# Designing a nanobody against a bacterial polymerase nucleotidyl transferase domain-containing protein

Target sequence: MKTTQTLILEYLSDKKSEFGQKYYINKFGLFGSFARNEQTKNSDIDIIYILEKGKKITYFELFELEKILEKRFNRKIELINFKYLNPIIKYKSLKDIIYV

Starting nanobody, numbered sequentially along the chain: QVQLQESGGGLVQAGGSLRLSCAASGRTLSIIQMGWFRQAPGKEREFVATIIWNDGSTYYTDSVKGRFTISRDNAKNTVYLQMNSLKPDDTAVYYCAAARNVPGDDGDQRDYAYWGQGTQVTVSS

Modelled complex:
Amino acid sequence: MKTTQTLILEYLSDKKSEFGQKYYINKFGLFGSFARNEQTKNSDIDIIYILEKGKKITYFELFELEKILEKRFNRKIELINFKYLNPIIKYKSLKDIIYV
Amino acid sequence: QVQLQESGGGLVQAGGSLRLSCAASGRTLSIIQMGWFRQAPGKEREFVATIIWNDGSTYYTDSVKGRFTISRDNAKNTVYLQMNSLKPDDTAVYYCAAARNVPGDDGDQRDYAYWGQGTQVTVSS
């Protein structure tokens, strides 16, 4: 089955509670070409995350989550901390983010 | 992944200046903080300076405060370390590092996922 915006959003929505508890992620959002429906067969999946207030996620936890998502979608995943995203890109992309 | 490439190292007389650069390439949207560490022969690697990507907040180890300045160019995904009033004690291999998790203000190297190969800085008396 071809990876689509809908399949990504459904999976993240289904896993929100599990990933939220394990990784302290309060919110996920789809970002980049998949959020704009401009993806190609070689496009990476860009996912923003927002942590629970006062919580941290480690390098190894991010790596683990990336590998879970890469295995599910057979594509490279970029997990992006929304709080620290480059402000130029953040300003331009706010209207395109699809939250689950 | 992220690749980091340092440049600008070299030999300089005490009191002189050098400017180090570190360019990040690859999947750089996930980078939230970049910094510099250094390692003198026979010593542990130590924190020098770091900059938080989104707001430009900086932190320095005490021995370089007032002499070194870290800065960034968000458009080029590049950080710079301007090193002034150099002393022989500043002689070391300088490493660029990048973090993708929550930033630390004390420059804990365990927070940094990506590292450059290093550039030698030698300060002669």

All structures and binding changes here are a computer model's predictions, not measurements.

## Trial 1

The binder's I32 (CDR1) packs against target Y84, and its A113 (CDR3) against target Y59. What do I32F and A113D do?

Prediction: The modelled interaction gets weaker, so the starting design remains the running best. No reliable pose emerges to show which replacement is responsible.

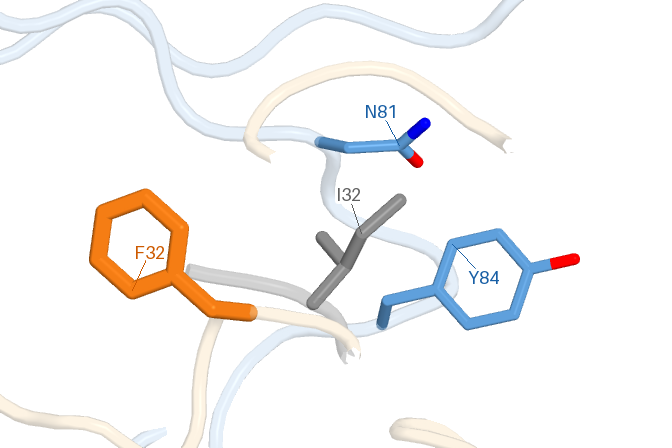
I32F overlaid on the earlier pose near target N81 and Y84, with the old side chain gray, the new one orange and target residues blue. These views use one predicted model apiece and draw its polar contacts as dashes; the discussion ignores those that don't recur across predictions.

## Trial 2

Binder S30 (CDR1) lies against target E78 and makes a backbone hydrogen bond to it, while binder P103 (CDR3) touches target Y84. How do S30W and P103V fare?

Prediction: Predicted affinity is lower, and the pose is uncertain. Tryptophan may crowd the target's strand, or losing proline may loosen CDR3.

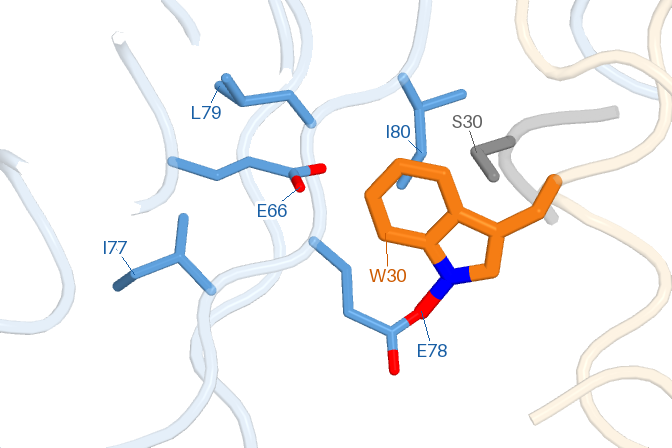
S30W beside target E66, I77, E78, L79 and I80.

## Trial 3

Binder I31 (CDR1) only grazes target Y84, and binder A113 rests on target Y59. What follows from I31S and A113V?

Prediction: The pair is predicted to destabilize the complex. Without a dependable pose, the contacts offer no explanation.

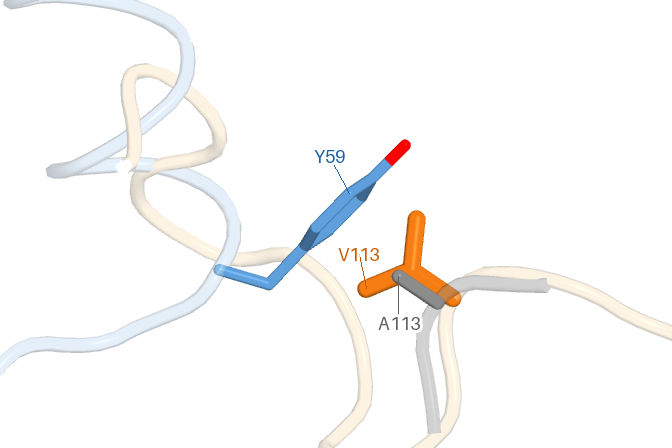
A113V overlaid on the earlier pose near target Y59.

## Trial 4

Binder L29 (CDR1) packs against target I80 and I89 and makes a backbone hydrogen bond to E78. Binder I32 meets target Y84. What happens with L29V and I32V?

Prediction: Modelled binding weakens, with no clear pose. Both side chains lose a carbon and may fall short of their hydrophobic partners.

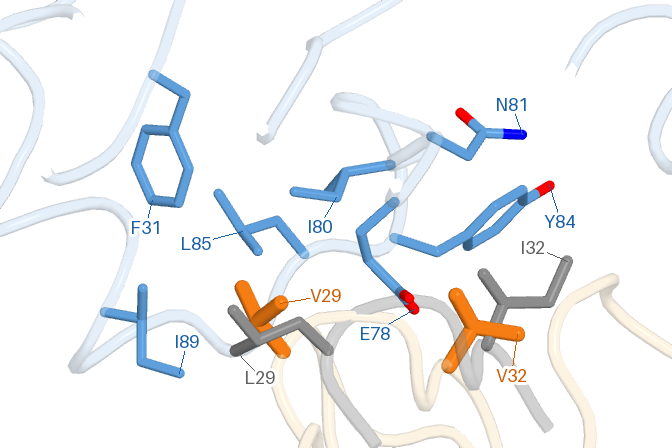
L29V and I32V among target F31, I80, N81, Y84, L85 and I89.

## Trial 5

In CDR3, binder N101 brushes target I57, T58, Y59 and L62, while binder G104 has no steady contact. What do N101I and G104S do?

Prediction: The modelled interaction gets much stronger, making this the running best. I101 packs against target I57 and Y59, while S104 makes no lasting contact. Binder L29 gains target L85, binder I32 gains target N81, and binder R100 shifts from target Y59 to L62, though binder P103 loses target Y84. Burying a nonpolar side chain at 101 is the likeliest cause, but neither replacement is tested alone.

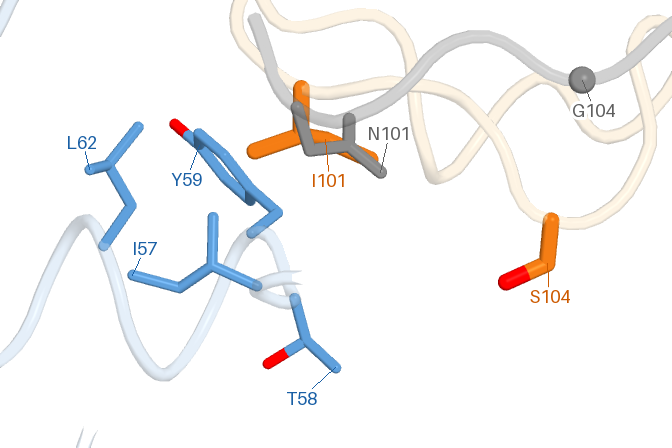
N101I and G104S near target I57, T58, Y59 and L62.

## Trial 6

Binder D106 (CDR3) has no steady partner, and binder A113 still lies on target Y59. How do D106N and A113E affect the complex?

Prediction: Predicted affinity is higher, and both join the running best. E113 packs against target Y59 and adds a backbone hydrogen bond with it, while N106 remains uninvolved. Glutamate's length and polar tip may suit this tyrosine, although removing the charge at 106 could also contribute.

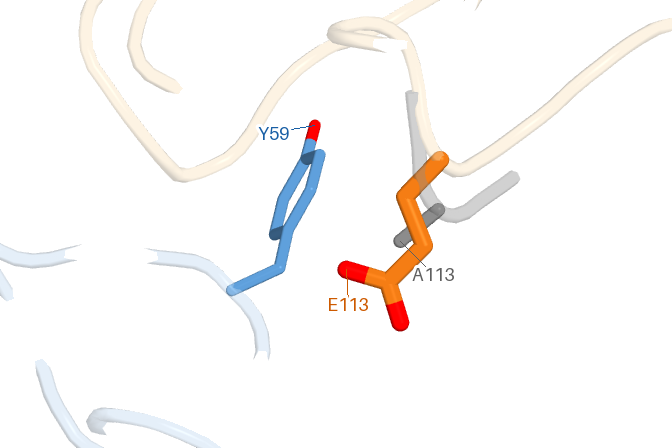
A113E beside target Y59.

## Trial 7

Binder I32 now packs against target N81 and Y84, and binder I101 against target T58 and Y59. What comes of I32V and I101E?

Prediction: They are predicted to destabilize the complex. V32 keeps Y84 but loses N81. E101 touches target I57 and hydrogen-bonds to target Y49 and N81, which may not repay the cost of partly burying a charge.

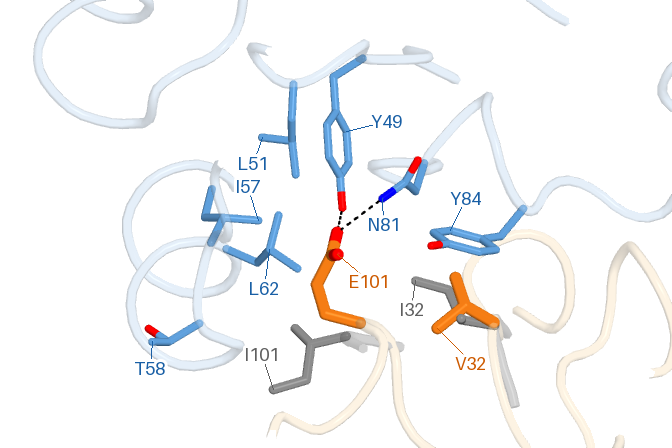
I101E and I32V near target Y49, I57, T58, N81 and Y84.

## Trial 8

Binder W53 (CDR2) leans on target N86, and binder I101 on target T58 and Y59. What about W53H with I101W?

Prediction: The modelled interaction gets much weaker, and no trustworthy pose is found. Tryptophan may be too large for the space at 101, though the effect of H53 cannot be separated.

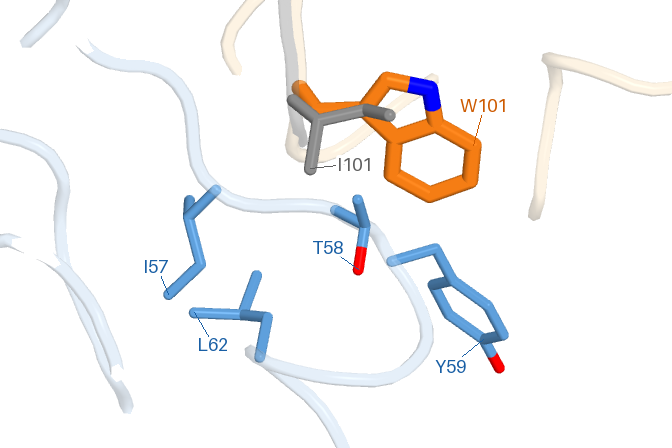
I101W among target I57, T58, Y59 and L62.

## Trial 9

Binder R27 (CDR1) forms salt bridges with target D44 and E66, packs against K76 and E78, and hydrogen-bonds to the I77 backbone. Binder N54 (CDR2) touches target Y84 and hydrogen-bonds to the K83 backbone. Binder W53 meets target N86, and binder I101 meets target T58 and Y59. What do R27N, W53L, N54T and I101V do together?

Prediction: They are predicted to stabilize the complex, and all are carried forward. V101 nestles against target I57, T58, Y59 and L62, T54 keeps Y84, and binder D111 gains a hydrogen bond to the target Y59 backbone. Meanwhile, N27 only skims the target, L53 has no steady contact, and binder L29, S30 and N74 lose backbone hydrogen bonds. A snugger CDR3 may outweigh those losses, but no single replacement can be credited.

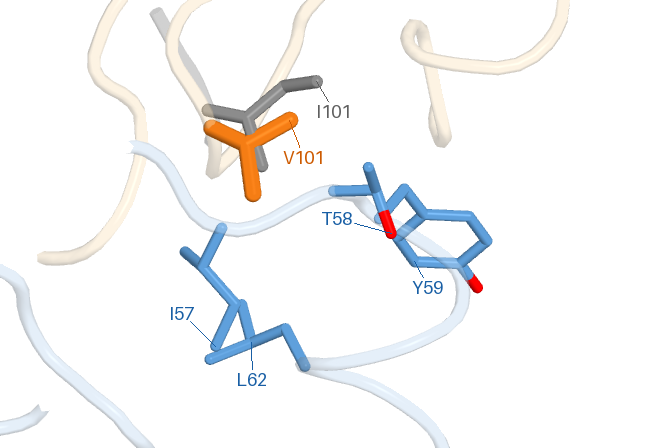
I101V among target I57, T58, Y59 and L62.

## Trial 10

Binder I52 (CDR2) packs against target Y84, and binder V101 against the patch around target I57 and L62. Binder S104 grazes target K56, while binder E113 packs against and hydrogen-bonds to target Y59. How do I52V, V101S, S104N and E113D fare?

Prediction: Predicted affinity is far lower, and the pose is unresolved. Serine probably covers the nonpolar patch poorly, and the shorter side chains at 52 and 113 may miss their tyrosines.

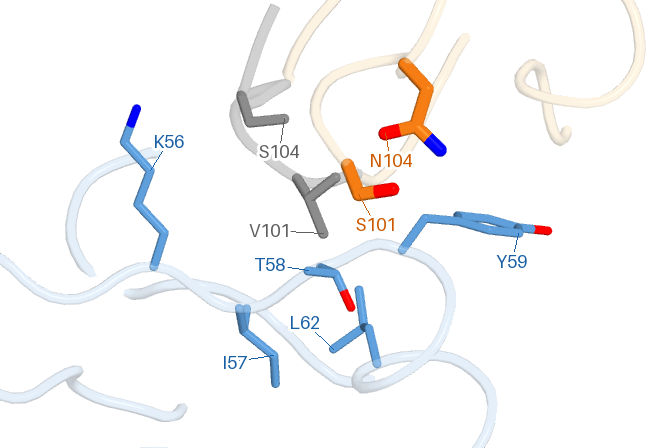
V101S and S104N near target K56, I57, T58, Y59 and L62.

## Trial 11

Binder S30 now just brushes target E78, L79 and I80, and binder V102 (CDR3) rests on target Y84. What follows from S30K and V102L?

Prediction: The modelled interaction gets weaker. K30 forms a salt bridge with target E78 but approaches the like-charged target K76, and L102 adds target K56. Binder L29, V101 and D111 lose their links to target F31, T58 and Y59, respectively. Repulsion and looser packing may outweigh the new contacts.

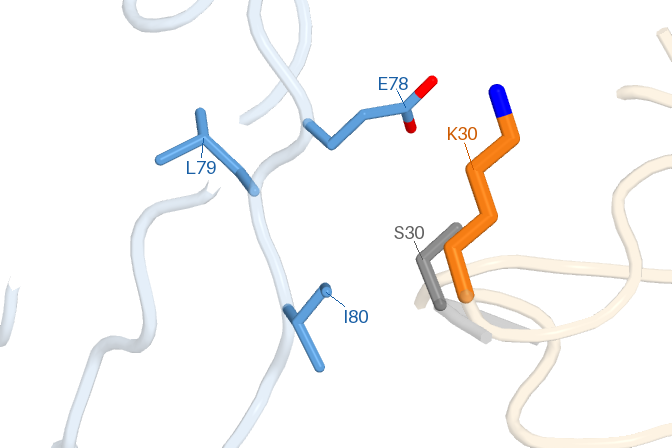
S30K beside target E78, L79 and I80.

## Trial 12

Binder T54 touches target Y84, and binder D111 (CDR3) hydrogen-bonds to the target Y59 backbone. What happens with T54S and D111R?

Prediction: Predicted affinity is lower. S54 retains Y84, but R111 finds no steady partner and binder V101 loses target T58 and L62. CDR1 regains backbone hydrogen bonds to target E78, apparently without compensating. Aspartate can accept a backbone hydrogen bond that arginine's side chain cannot, which may help hold CDR3 in place.

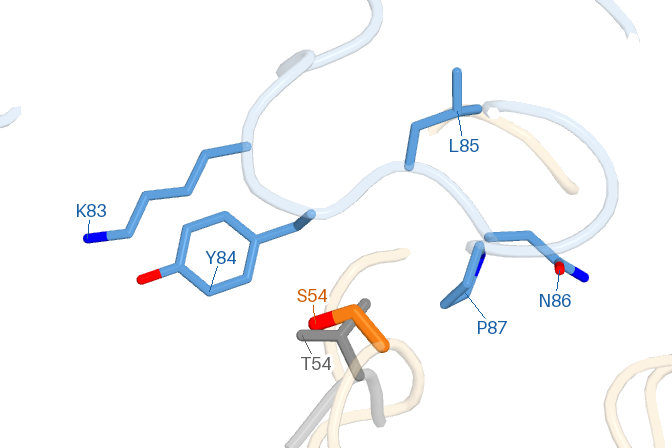
T54S near target K83, Y84, L85, N86 and P87.

## Trial 13

Binder T54 sits against target Y84, while binder R110 (CDR3) hardly reaches target Y59. What do T54W and R110P do?

Prediction: They are predicted to destabilize the complex greatly, leaving no reliable pose. Tryptophan could crowd Y84, or proline could distort CDR3.

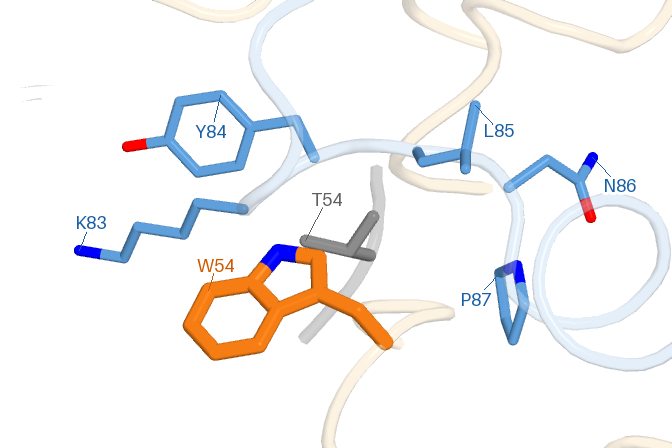
T54W near target K83, Y84, L85, N86 and P87.

## Trial 14

Binder I32 packs against target N81 and Y84, and binder E113 engages target Y59 through packing and a hydrogen bond. How do I32T and E113Y fare?

Prediction: Modelled binding is much weaker, and the pose is uncertain. Threonine offers less nonpolar surface, and a rigid ring may not reproduce glutamate's hydrogen bond.

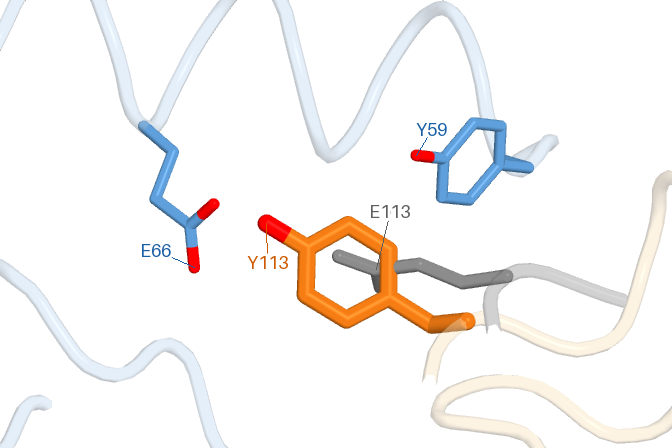
E113Y near target Y59 and E66.

## Trial 15

Binder L29 packs against target F31, I80, L85 and I89. Binder V102 meets target Y84, binder S104 grazes target K56, and binder E113 bonds to target Y59. What comes of L29M, V102S, S104R and E113L?

Prediction: Predicted affinity falls sharply. No convincing pose remains to locate the cause, though leucine's side chain cannot hydrogen-bond as glutamate's does.

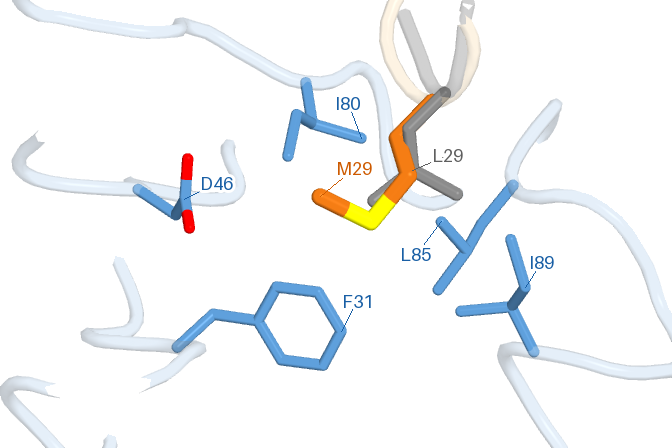
L29M among target F31, D46, I80, L85 and I89.

## Trial 16

Binder N27 skims target D44, K76 and E78, while binder L29 occupies the hydrophobic patch around target I80. What about N27A and L29A?

Prediction: The modelled interaction gets weaker. A27 only grazes target E78, A29 only grazes E78 and I80, and binder D111 loses its bond to target Y59. Alanine is probably too small to fill leucine's place.

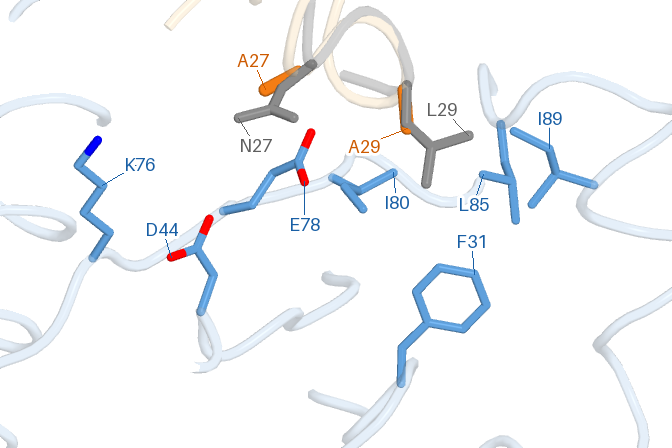
L29A and N27A near target F31, D44, E78, I80, L85 and I89.

## Trial 17

Binder T54 touches target Y84, and binder V101 packs against target I57, T58, Y59 and L62. What do T54S and V101N do?

Prediction: The pair is predicted to destabilize the complex strongly. S54 keeps Y84, but N101 loses I57 and L62. Binder L29 also loses target L85, and binder D111 its bond to target Y59. A polar amide at 101 likely suits this patch poorly, consistent with trial 5.

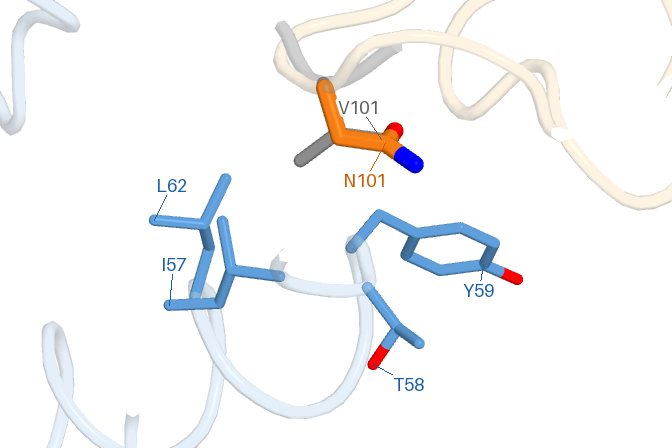
V101N among target I57, T58, Y59 and L62.

## What the target wants from a binder

The overall best design comes from trial 9: QVQLQESGGGLVQAGGSLRLSCAASGNTLSIIQMGWFRQAPGKEREFVATIILTDGSTYYTDSVKGRFTISRDNAKNTVYLQMNSLKPDDTAVYYCAAARVVPSDNGDQRDYEYWGQGTQVTVSS

It carries R27N, W53L, N54T, N101V, G104S, D106N and A113E. Its predicted affinity is far higher than the starting design's, and its modelled interface is moderately confident.

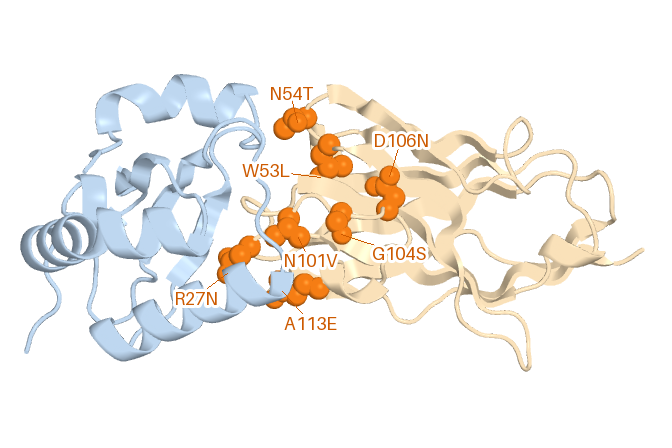
The final complex, with the target pale blue, the binder pale orange and side chains that differ from the start as orange spheres.

Replacements always came in groups, so individual preferences are inferred. The predictions favor valine or isoleucine at binder position 101, facing target I57, T58, Y59 and L62, and leucine at 29, facing target F31, I80, L85 and I89. Around target Y84, they favor moderately sized binder side chains: I32, I52, T54 and V102. Binder D111 and E113 supply hydrogen bonds to target Y59, while binder R100 packs against target L62 and forms a salt bridge with E66.

The predictions argue against polar, charged or very bulky residues at 101, smaller ones at 29 or 32, bulky aromatics at 30, 32 or 54, and giving up D111 or E113. Extra salt bridges or hydrogen bonds do not appear worth the loss of close nonpolar packing.